The target is an HD domain-containing protein from Rhizobium leguminosarum.

Target sequence: MLGVAISITAEEHSRQTDKAGRPYIEHVIRVMQNCPMDPEIKTVGVLHDLVGDCPGWSLQRLKERGFSDRVCVSIDAMTKRDGESYEAFVARAGRDEIARHVKLADLRDNSDPARLSMLQDDQRARLTRKYYSAIEMLTKG

Starting binder: QAAEDLVEKYMDIAEMLEKYKQILKLFEEMLKEAEEYIASGNDSEEDRQAVKKIKKLIRKAKRKIRKLKKKLRRRRRRR

Predicted starting complex, target first:
């Protein structure tokens, strides 16, 4: 199923760009590559923003495509809910073993100095503190 | 004025070409990952079809790159 996940991401995110104008799939590939060598963890890594970013995709549709309940639960843990604080979201992701690995890989890629240097100074400082605090939360426990 | 408009159009084509080259490189990386997954003992019909879809995306990206290269050459000849 990992190859199926890769093909979905290639198709659905291919025209998406990040805030610096770079192809978004570059981030998704790095997240997958930085995940542990486990097909389920890499599957959640490559799909981690699909439900949040791509209209027409849902946990139900992923289940219908043949993804396991375990993968779908972890993708749900990676999907921030309306009204949920960032700290609560990170804590919830950390309680799922697969999502914890994926969220750490995601945060480490987002906090790469080369990527942060593309942001305005005030946003860069705020996001740096936010990401490092989240990494600390996920690694302490 | 016309010269500035031409330069801006030339830069847009060049920027689009660079974006498609980046996308092509990333699709080729994704293809490699999907093929390695199959080779590691996960050879299923679903994953074989996924590889075919990625190859199709690569072919489409290559065609777009060729079209943009032709437009860039034609714009350099026109003034």
């Amino acid at each position: 199923m990992l190859g199926v996940a890769i093909s979905i991401t290639a198709e659905e995110h291919s025209r998406q760009t990040d805030k610096a104008g770079r192809p978004y799939i570059e981030h998704v590939i790095r997240v997958m590559q930085n995940c542990p060598m486990d097909p389920e963890i890499k599957t959640v890594g490559v799909l981690h923003d699909l439900v949040g970013d791509c209209p027409g995709w849902s946990l139900q549709r992923l289940k219908e495509r043949g993804f396991s309940d375990r993968v779908c639960v972890s993708i749900d843990a990676m999907t921030k809910r309306d009204g949920e604080s960032y700290e609560a979201f990170v804590a919830r992701a950390g309680r799922d073993e697969i999502a914890r690995h994926v969220k750490l890989a995601d945060l480490r890629d987002n906090s790469d100095p080369a990527r942060l240097s593309m942001l305005q100074d005030d946003q860069r400082a705020r996001l740096t503190r936010k990401y490092y605090s989240a990494i600390e939360m996920l690694t302490k426990g | 004025q016309a010269a500035e408009d031409l330069v801006e159009k030339y830069m847009d084509i060049a920027e689009m070409l660079e974006k498609y080259k980046q996308i092509l490189k990333l699709f080729e990386e994704m293809l490699k990952e999907a093929e390695e997954y199959i080779a590691s003992g996960n050879d299923s019909e679903e994953d074989r079809q996924a590889v075919k879809k990625i190859k199709k995306l690569i072919r489409k990206a290559k065609r777009k790159i060729r079209k943009l290269k032709k437009k860039l050459r034609r714009r350099r000849r026109r003034r």

All structures and binding outcomes here are computed predictions, and none has been measured.

Round 1. With the starting design as the parent, what's the binding verdict on the binder changes I23N/L57K?

Result: Unfavorable, with far weaker predicted binding. In the parent, I23 on the binder's first helix rests against target P23, and L57 on its second helix lies against target A10 and E11. Both become polar, and the variant cannot be placed reliably on the target. Lost hydrophobic contact is a likely cause. The parent stays.

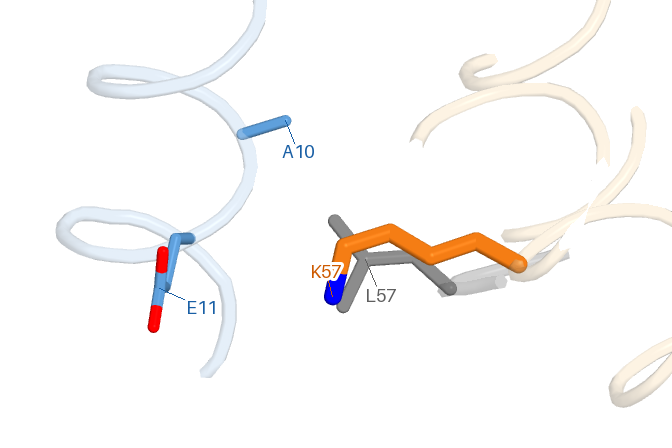
L57K beside target A10 and E11, with the old side chain gray, the new one orange and target residues blue. Dashes in these pictures mark polar contacts in a single prediction; the text goes by what most predictions agree on, which may be fewer bonds.

Round 2. Which direction does binding move with I23P/F27M?

Result: Sharply downward in the prediction. The parent's F27 covers target A10, S14 and I25. Methionine gives up that flat ring, while proline at 23 removes a backbone hydrogen bond donor and may distort the first helix. No dependable binding arrangement emerges, and neither change is kept.

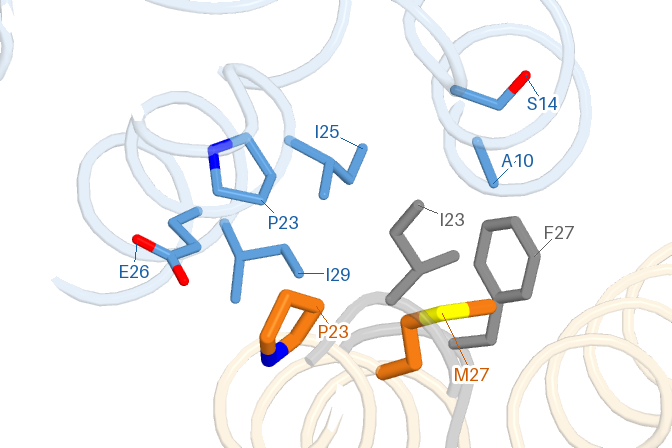
F27M and I23P with target A10, S14, P23, I25, E26 and I29.

Round 3. What is the expected affinity change for the Y20K/F27H/E33D/A50E variant?

Result: A large decrease. Binder Y20 has no steady target contact, but E33 lies against target M32 and hydrogen-bonds to target Q33, and A50 sits against target V4. Aspartate shortens the reach at 33, glutamate brings bulk and charge to 50, and histidine makes the ring at 27 more polar. The modelled complex is too uncertain to show which matters, and the parent remains.

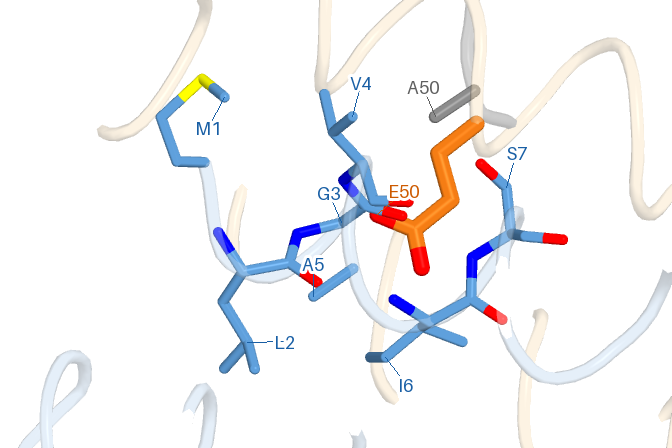
A50E laid onto the parent's pose, beside target residues M1 to S7.

Round 4. What's the binding verdict on D5L/K19H/I23L/A34V?

Result: Favorable, with stronger predicted binding. On the first helix, K19 only brushes target G21, whereas H19 hydrogen-bonds to the backbone of target S14 and rests on target P23. Leucine at 23 trades target P23 for S14 and I25. Valine at 34 fills out against target G3 and I6, which alanine hardly reaches.

In the binder's N-terminal loop, L5 grazes target R15, Q16 and T17, where D5 has no steady contact. Binder V7 also gains target R15, though A50 loses target V4. A fuller fit plausibly explains the gain, but no single change can claim it. All four pass into the new parent.

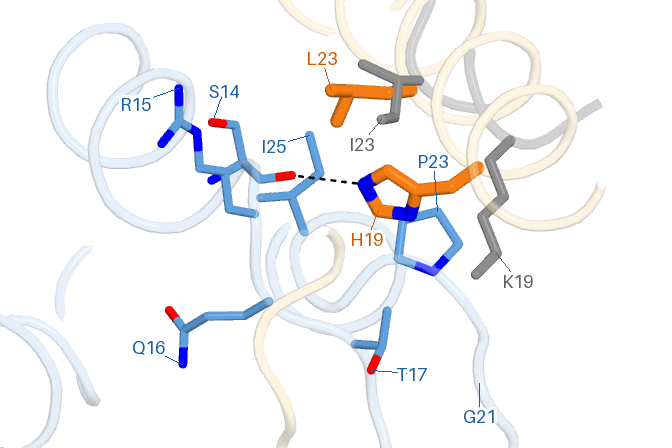
I23L and K19H with target S14, R15, Q16, T17, G21, P23 and I25.

Round 5. Which direction does binding move with E4K/F27Y/E29R/E33R?

Result: Steeply downward, as modelled. All three glutamates lose hydrogen bonds, E4 to target Q16 and both E29 and E33 to target Q33. K4 only skims target D49 and D53 despite its complementary charge, and R33 gives up target M32. Y27 gains a hydrogen bond to the backbone of target A10, but binder K53 loses its salt bridge with target E11. The losses seem to outweigh that one bond, and the parent stands.

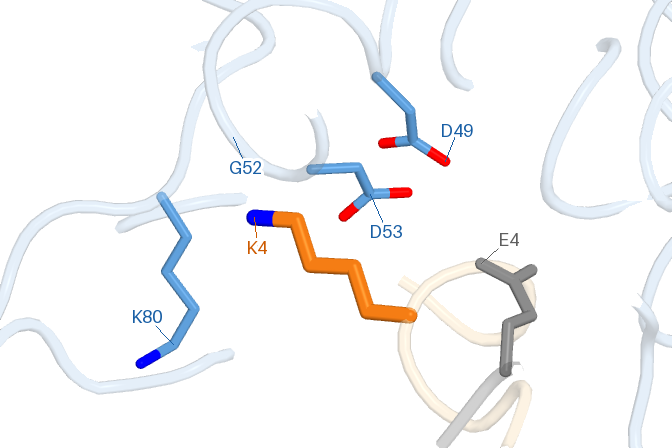
E4K near target D49, G52, D53 and K80, with the parent laid onto the new pose.

Round 6. What is the expected affinity change for the E4A/M30I/V34H/K53T variant?

Result: A large decrease. The binder settles in a different position. The parent's M30 reaches target I6, T9, A10, I25 and I29, while I30 meets target M32 and Q33 instead. H34 leaves target G3 and I6 for M37, T53 gives up target S7 and E11 for G3, and A4 has no lasting contact. A shorter, branched residue at 30 and a bulkier one at 34 may not fit the original site. The variant is dropped.

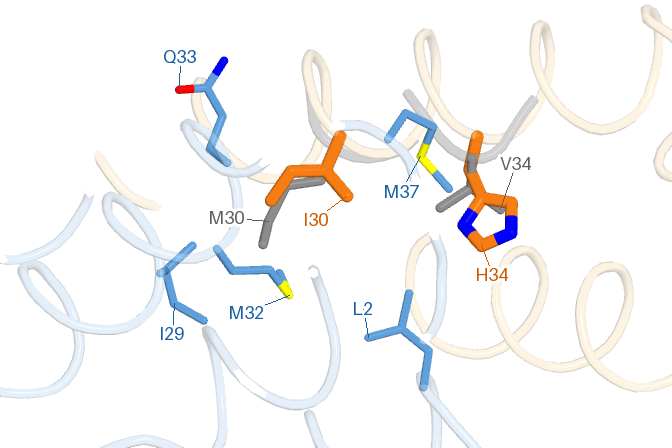
M30I and V34H near target L2, I29, M32, Q33 and M37, with the parent laid onto the new pose.

Round 7. What's the binding verdict on E33M/L57D?

Result: Unfavorable, as predicted binding is much weaker. M33 still lies against target M32 and Q33 but loses the hydrogen bond. D57 makes only slight contact with target A10 and E11, and it brings a negative charge toward that glutamate, a probable liability. Binder L23 and F27 also come away from target I25. The parent is unchanged.

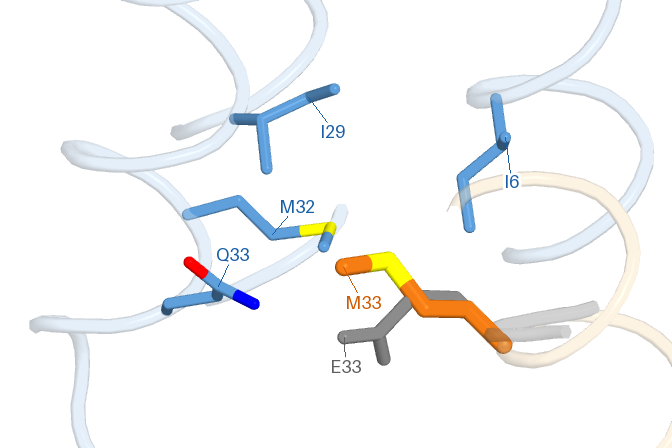
E33M with target I6, I29, M32 and Q33.

Round 8. Which direction does binding move with E4Y/L26M/E29D/L57V?

Result: Far downward in the prediction, with no trustworthy placement. The parent's L26 nestles among target P23, I25, E26 and I29, and methionine is more flexible there. The shorter D29 and V57 may fall short of their target partners, while tyrosine replaces the glutamate bonded to target Q16. These effects cannot be separated, and nothing is carried forward.

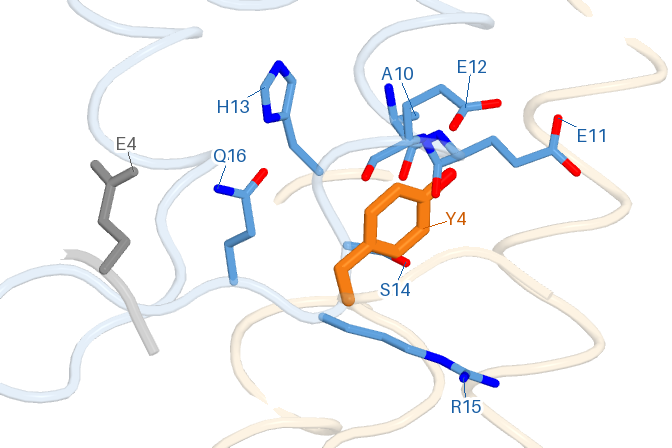
E4Y laid onto the parent's pose, beside target residues A10 to Q16.

Round 9. What is the expected affinity change for the E4R/V7I/E33Q/Y37K variant?

Result: A large decrease, and the binder finds no convincing position. The parent's Y37 lies against target L2 and P39, a nonpolar patch that probably suits a ring better than a lysine. R4 could also be repelled by target R15. V7I, beside that arginine, and E33Q, beside target M32 and Q33, look milder but are not tested alone. The parent stays.

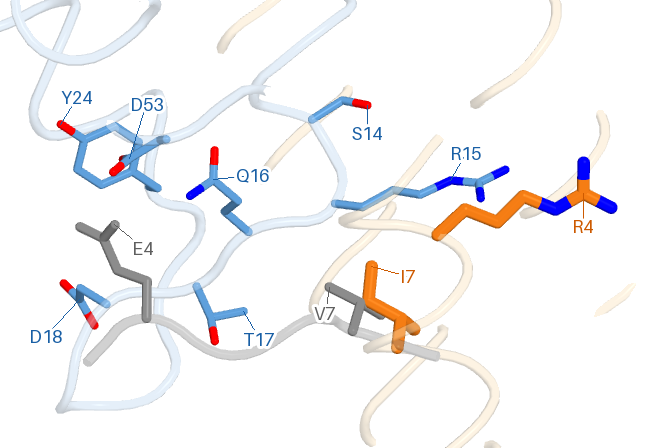
E4R and V7I laid onto the parent's pose, near target S14 to D18, Y24 and D53.

Round 10. What's the binding verdict on L26M/M30F/D47N/L57M?

Result: Unfavorable, with a large loss of predicted binding. The parent's D47, on the second helix, hydrogen-bonds to the backbone of target M1, G3 and V4, while N47 merely brushes G3 and V4. Those residues lie at the start of a target helix, where free backbone NH groups tend to welcome a negative charge, so a neutral amide may be a poor substitute.

M26 also loses target P23 and I29, and binder H19 loses its bond to target S14. F30 keeps most of the methionine's contacts, and M57 keeps those of the leucine. The set is discarded.

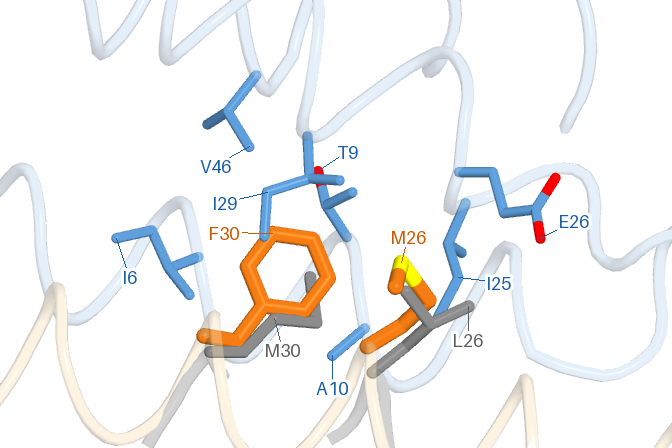
M30F and L26M with target I6, T9, A10, I25, E26, I29 and V46.

Round 11. Which direction does binding move with L6F/Y37F/I54V/L57G?

Result: Strongly downward, by the prediction. Valine trims the side chain that meets target S7, and glycine removes the one against target A10 and E11 while making the helix more flexible. Together they may undermine the second helix's hold. Y37F keeps a ring, and L6 only grazes target R15 in the parent. The variant has no reliable fit to check this against, and the parent remains.

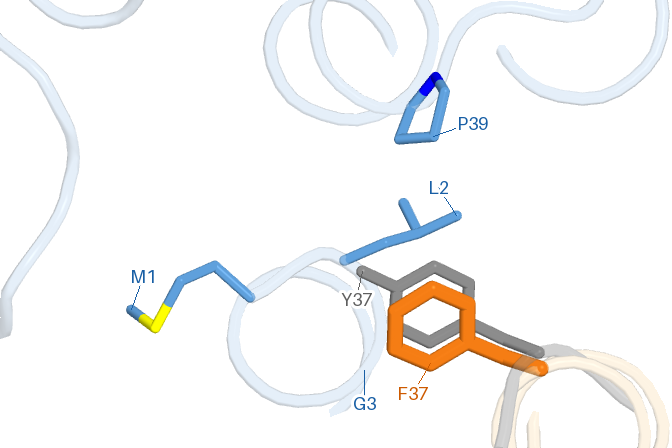
Y37F laid onto the parent's pose, with target M1, L2, G3 and P39.

Round 12. What is the expected affinity change for the E29L/D47M variant?

Result: A large decrease, with no credible complex. Both changes replace a hydrogen-bonding carboxylate with a hydrophobic side chain. Leucine cannot make the bond from 29 to target Q33, and methionine is ill suited to the backbone groups at the target's N-terminus. Losing these polar anchors probably costs more than any added hydrophobic contact returns. Neither is kept.

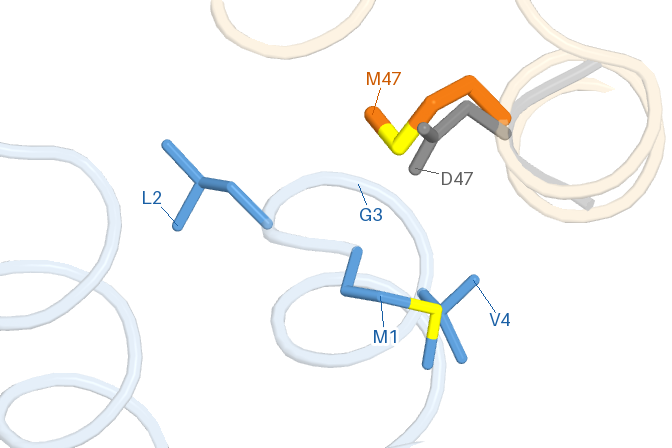
D47M laid onto the parent's pose, with target M1, L2, G3 and V4.

Round 13. What's the binding verdict on E4Y/M30E/I54Y/L57I?

Result: Unfavorable, with far weaker binding expected and no clear placement. M30E puts a charge where the parent touches target I6, I25 and I29, and burying it there would be costly. Tyrosine at 54 may crowd target S7. The variant also gives up the glutamate at 4 and reshapes the side chain at 57, so the blame is uncertain. The parent stands.

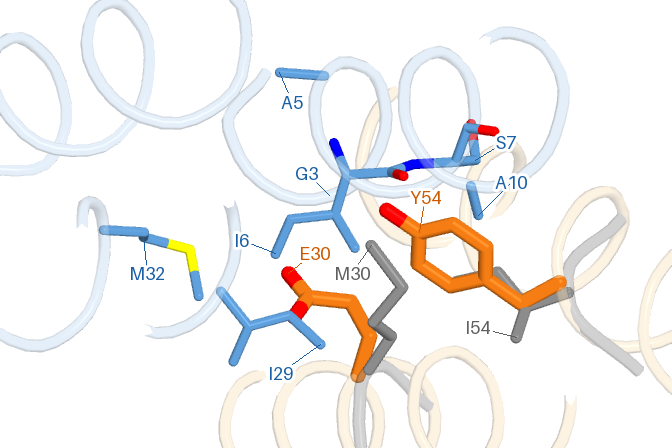
M30E and I54Y laid onto the parent's pose, with target G3, A5, I6, S7, A10, I29 and M32.

Round 14. Which direction does binding move with E4N/L5E/L6R/L26W?

Result: Nowhere; predicted binding stays about flat. W26 keeps target I25, E26 and I29, loses P23 and adds a hydrogen bond to E26, so a large ring can fit here. N4 lies against target R15 and Q16 and bonds to the backbone of T17. E5 and R6 lose the leucines' faint contacts, binder V7 leaves target R15, and H19 loses its bond to target S14. Gains and losses appear to cancel, and the parent is retained.

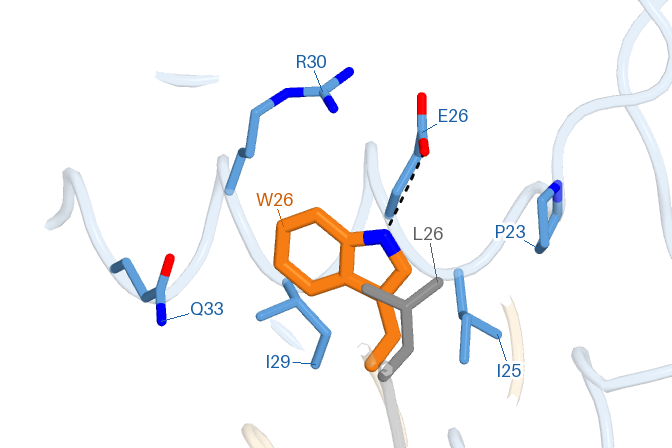
L26W with target P23, I25, E26, I29, R30 and Q33.

Round 15. What is the expected affinity change for the L6W/L26F/D47F/L57F variant?

Result: A large decrease, and the binder's position is unresolved. Four aromatic rings arrive together. Since tryptophan fits at 26, size alone there is an unlikely explanation. More plausibly, F47 cannot replace the aspartate's bonds to the target backbone, or F57 crowds target A10 and E11. None of the four is kept.

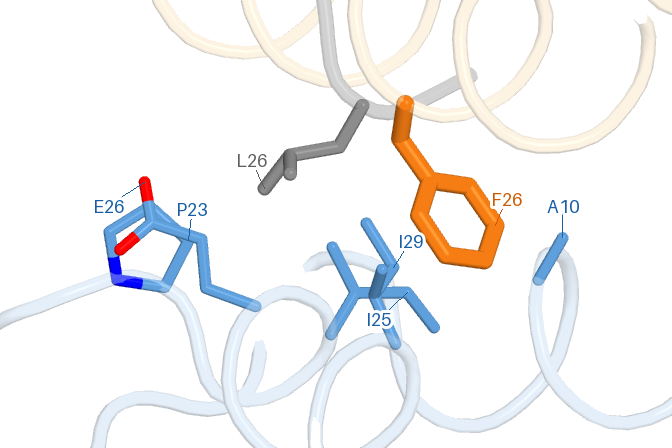
L26F with target A10, P23, I25, E26 and I29.

Round 16. What's the binding verdict on A3I/V34K/A50P/L57K?

Result: Unfavorable, with much weaker modelled binding and no dependable fit. Binder A3 has no steady contact to lose. Lysines, however, replace the nonpolar side chains against target G3 and I6 and against target A10 and E11. Proline at 50, next to target G3, may also kink the second helix. The parent stays.

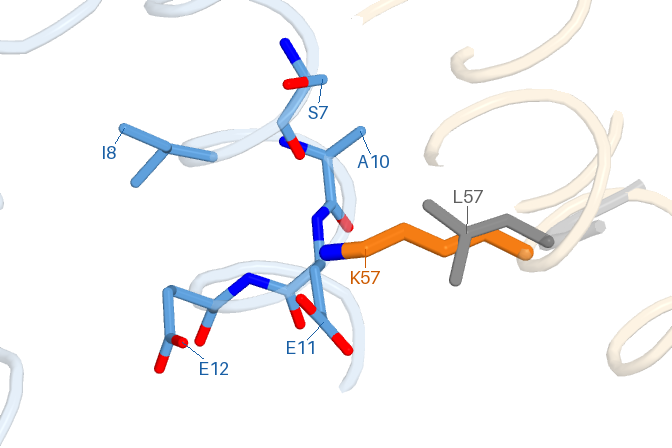
L57K laid onto the parent's pose, with target S7, I8, A10, E11 and E12.

Round 17. Which direction does binding move with E4V/E33Y/E36D/D47E?

Result: Upward, in the prediction. E47 keeps the negative charge and reaches farther, hydrogen-bonding to the backbone of target M1, L2 and G3 and lying against M1 and G3. Y33 gives up the bond to target Q33 but spreads over target L2, I6 and M32, a hydrophobic patch that suits its ring.

V4 rests on target Q16 without the old hydrogen bond and removes a negative charge near target D53. Position 36 has no steady contact before or after. Binder F27 loses target S14, and E29 loses its bond to target Q33, so that bond appears dispensable. The four changes share the credit and form the new parent.

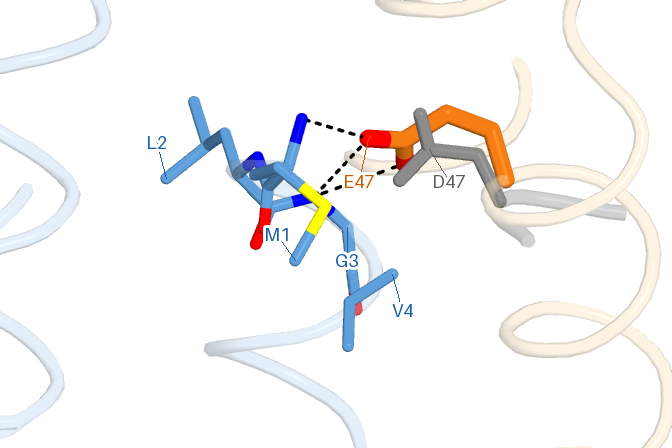
D47E with target M1, L2, G3 and V4.

Round 18. What is the expected affinity change for the F27W/E29I/E46F/K53R variant?

Result: None to speak of. W27 keeps target A10, adds a hydrogen bond to its backbone and reaches target S14. R53 preserves the salt bridge with target E11 but loses the lysine's close fit against S7 and E11, which may offset that gain. Positions 29 and 46 only skim target I29 and V4, respectively, before and after. The parent remains.

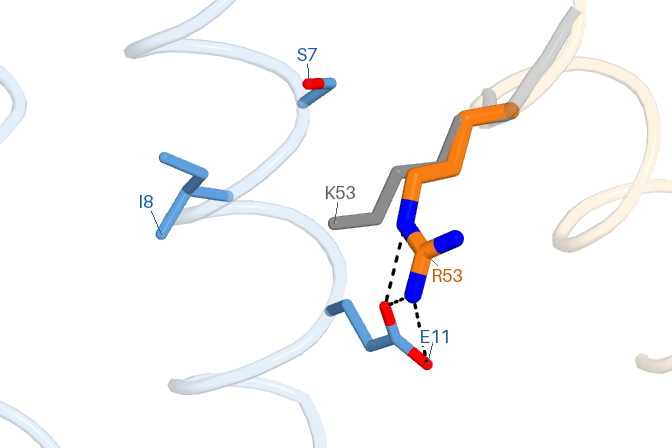
K53R with target S7, I8 and E11.

Round 19. What's the binding verdict on K9D/F27H?

Result: Favorable, with stronger binding predicted. H27 stays against target A10 and adds a hydrogen bond to its backbone, which phenylalanine cannot make. Loop position 9 has no steady contact as either residue, yet nearby binder V4 gains target D53, and L6 gains target R15 and Q16.

Either change could be responsible. Tyrosine and tryptophan at 27 make a similar bond in variants that do not improve, and F27H is also part of the losing set in round 3, so the accompanying changes seem to matter. Both are kept.

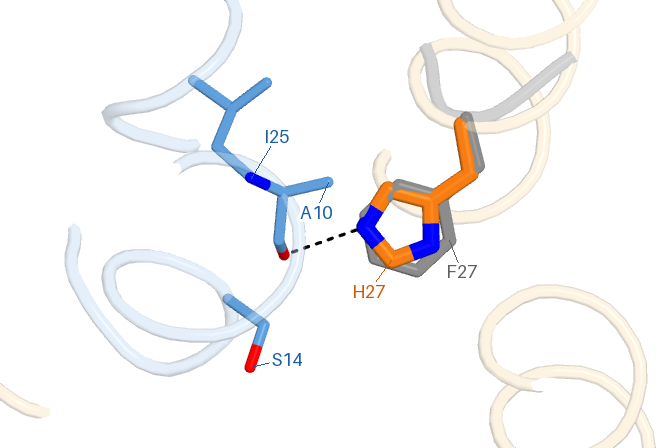
F27H with target A10, S14 and I25.

The best design overall carries the changes from rounds 4, 17 and 19. It is predicted to bind far better than the starting design, with a confidently modelled interface.

Final binder: QAAVLLVEDYMDIAEMLEHYKQLLKLHEEMLKYVEDYIASGNDSEEERQAVKKIKKLIRKAKRKIRKLKKKLRRRRRRR

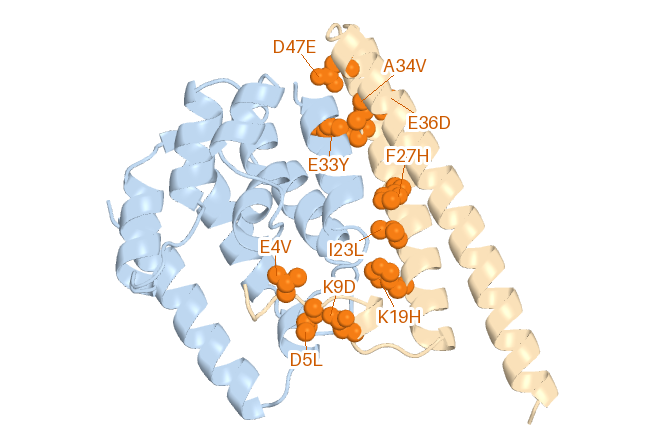
The whole final complex, with the target pale blue, the binder pale orange and the side chains that differ from the start as orange spheres.

What does this target want from a binder? The predictions favor a hydrophobic face on the first helix, with L26 against target P23 and I29, M30 among target I6, A10, I25 and I29, and a compact V34 over target G3 and I6. Rings suit positions 33 and 37, where tyrosines cover target I6 and M32, and L2 and P39. On either side of binder L23, H19 and H27 supply hydrogen bonds to the target backbone at S14 and A10.

On the second helix, they favor a carboxylate at 47 for the target's N-terminal backbone, with glutamate in the best design. They also favor a small residue at 50, a positive charge at 53 for target E11, isoleucine at 54 against target S7, and leucine at 57. The binder's N-terminal loop extends the interface along target R15 to T17, through backbone hydrogen bonds, nonpolar V4, L6 and V7, a salt bridge from E8 to target R15, and a hydrogen bond from Y10 to target T17.

The predictions argue against charges at 30, 34 and 37, prolines within the helices, and neutral residues at 47. Every variant that replaces L57 also fares far worse. Because each round combines changes, these preferences are inferred from patterns, and none is established for a single residue alone.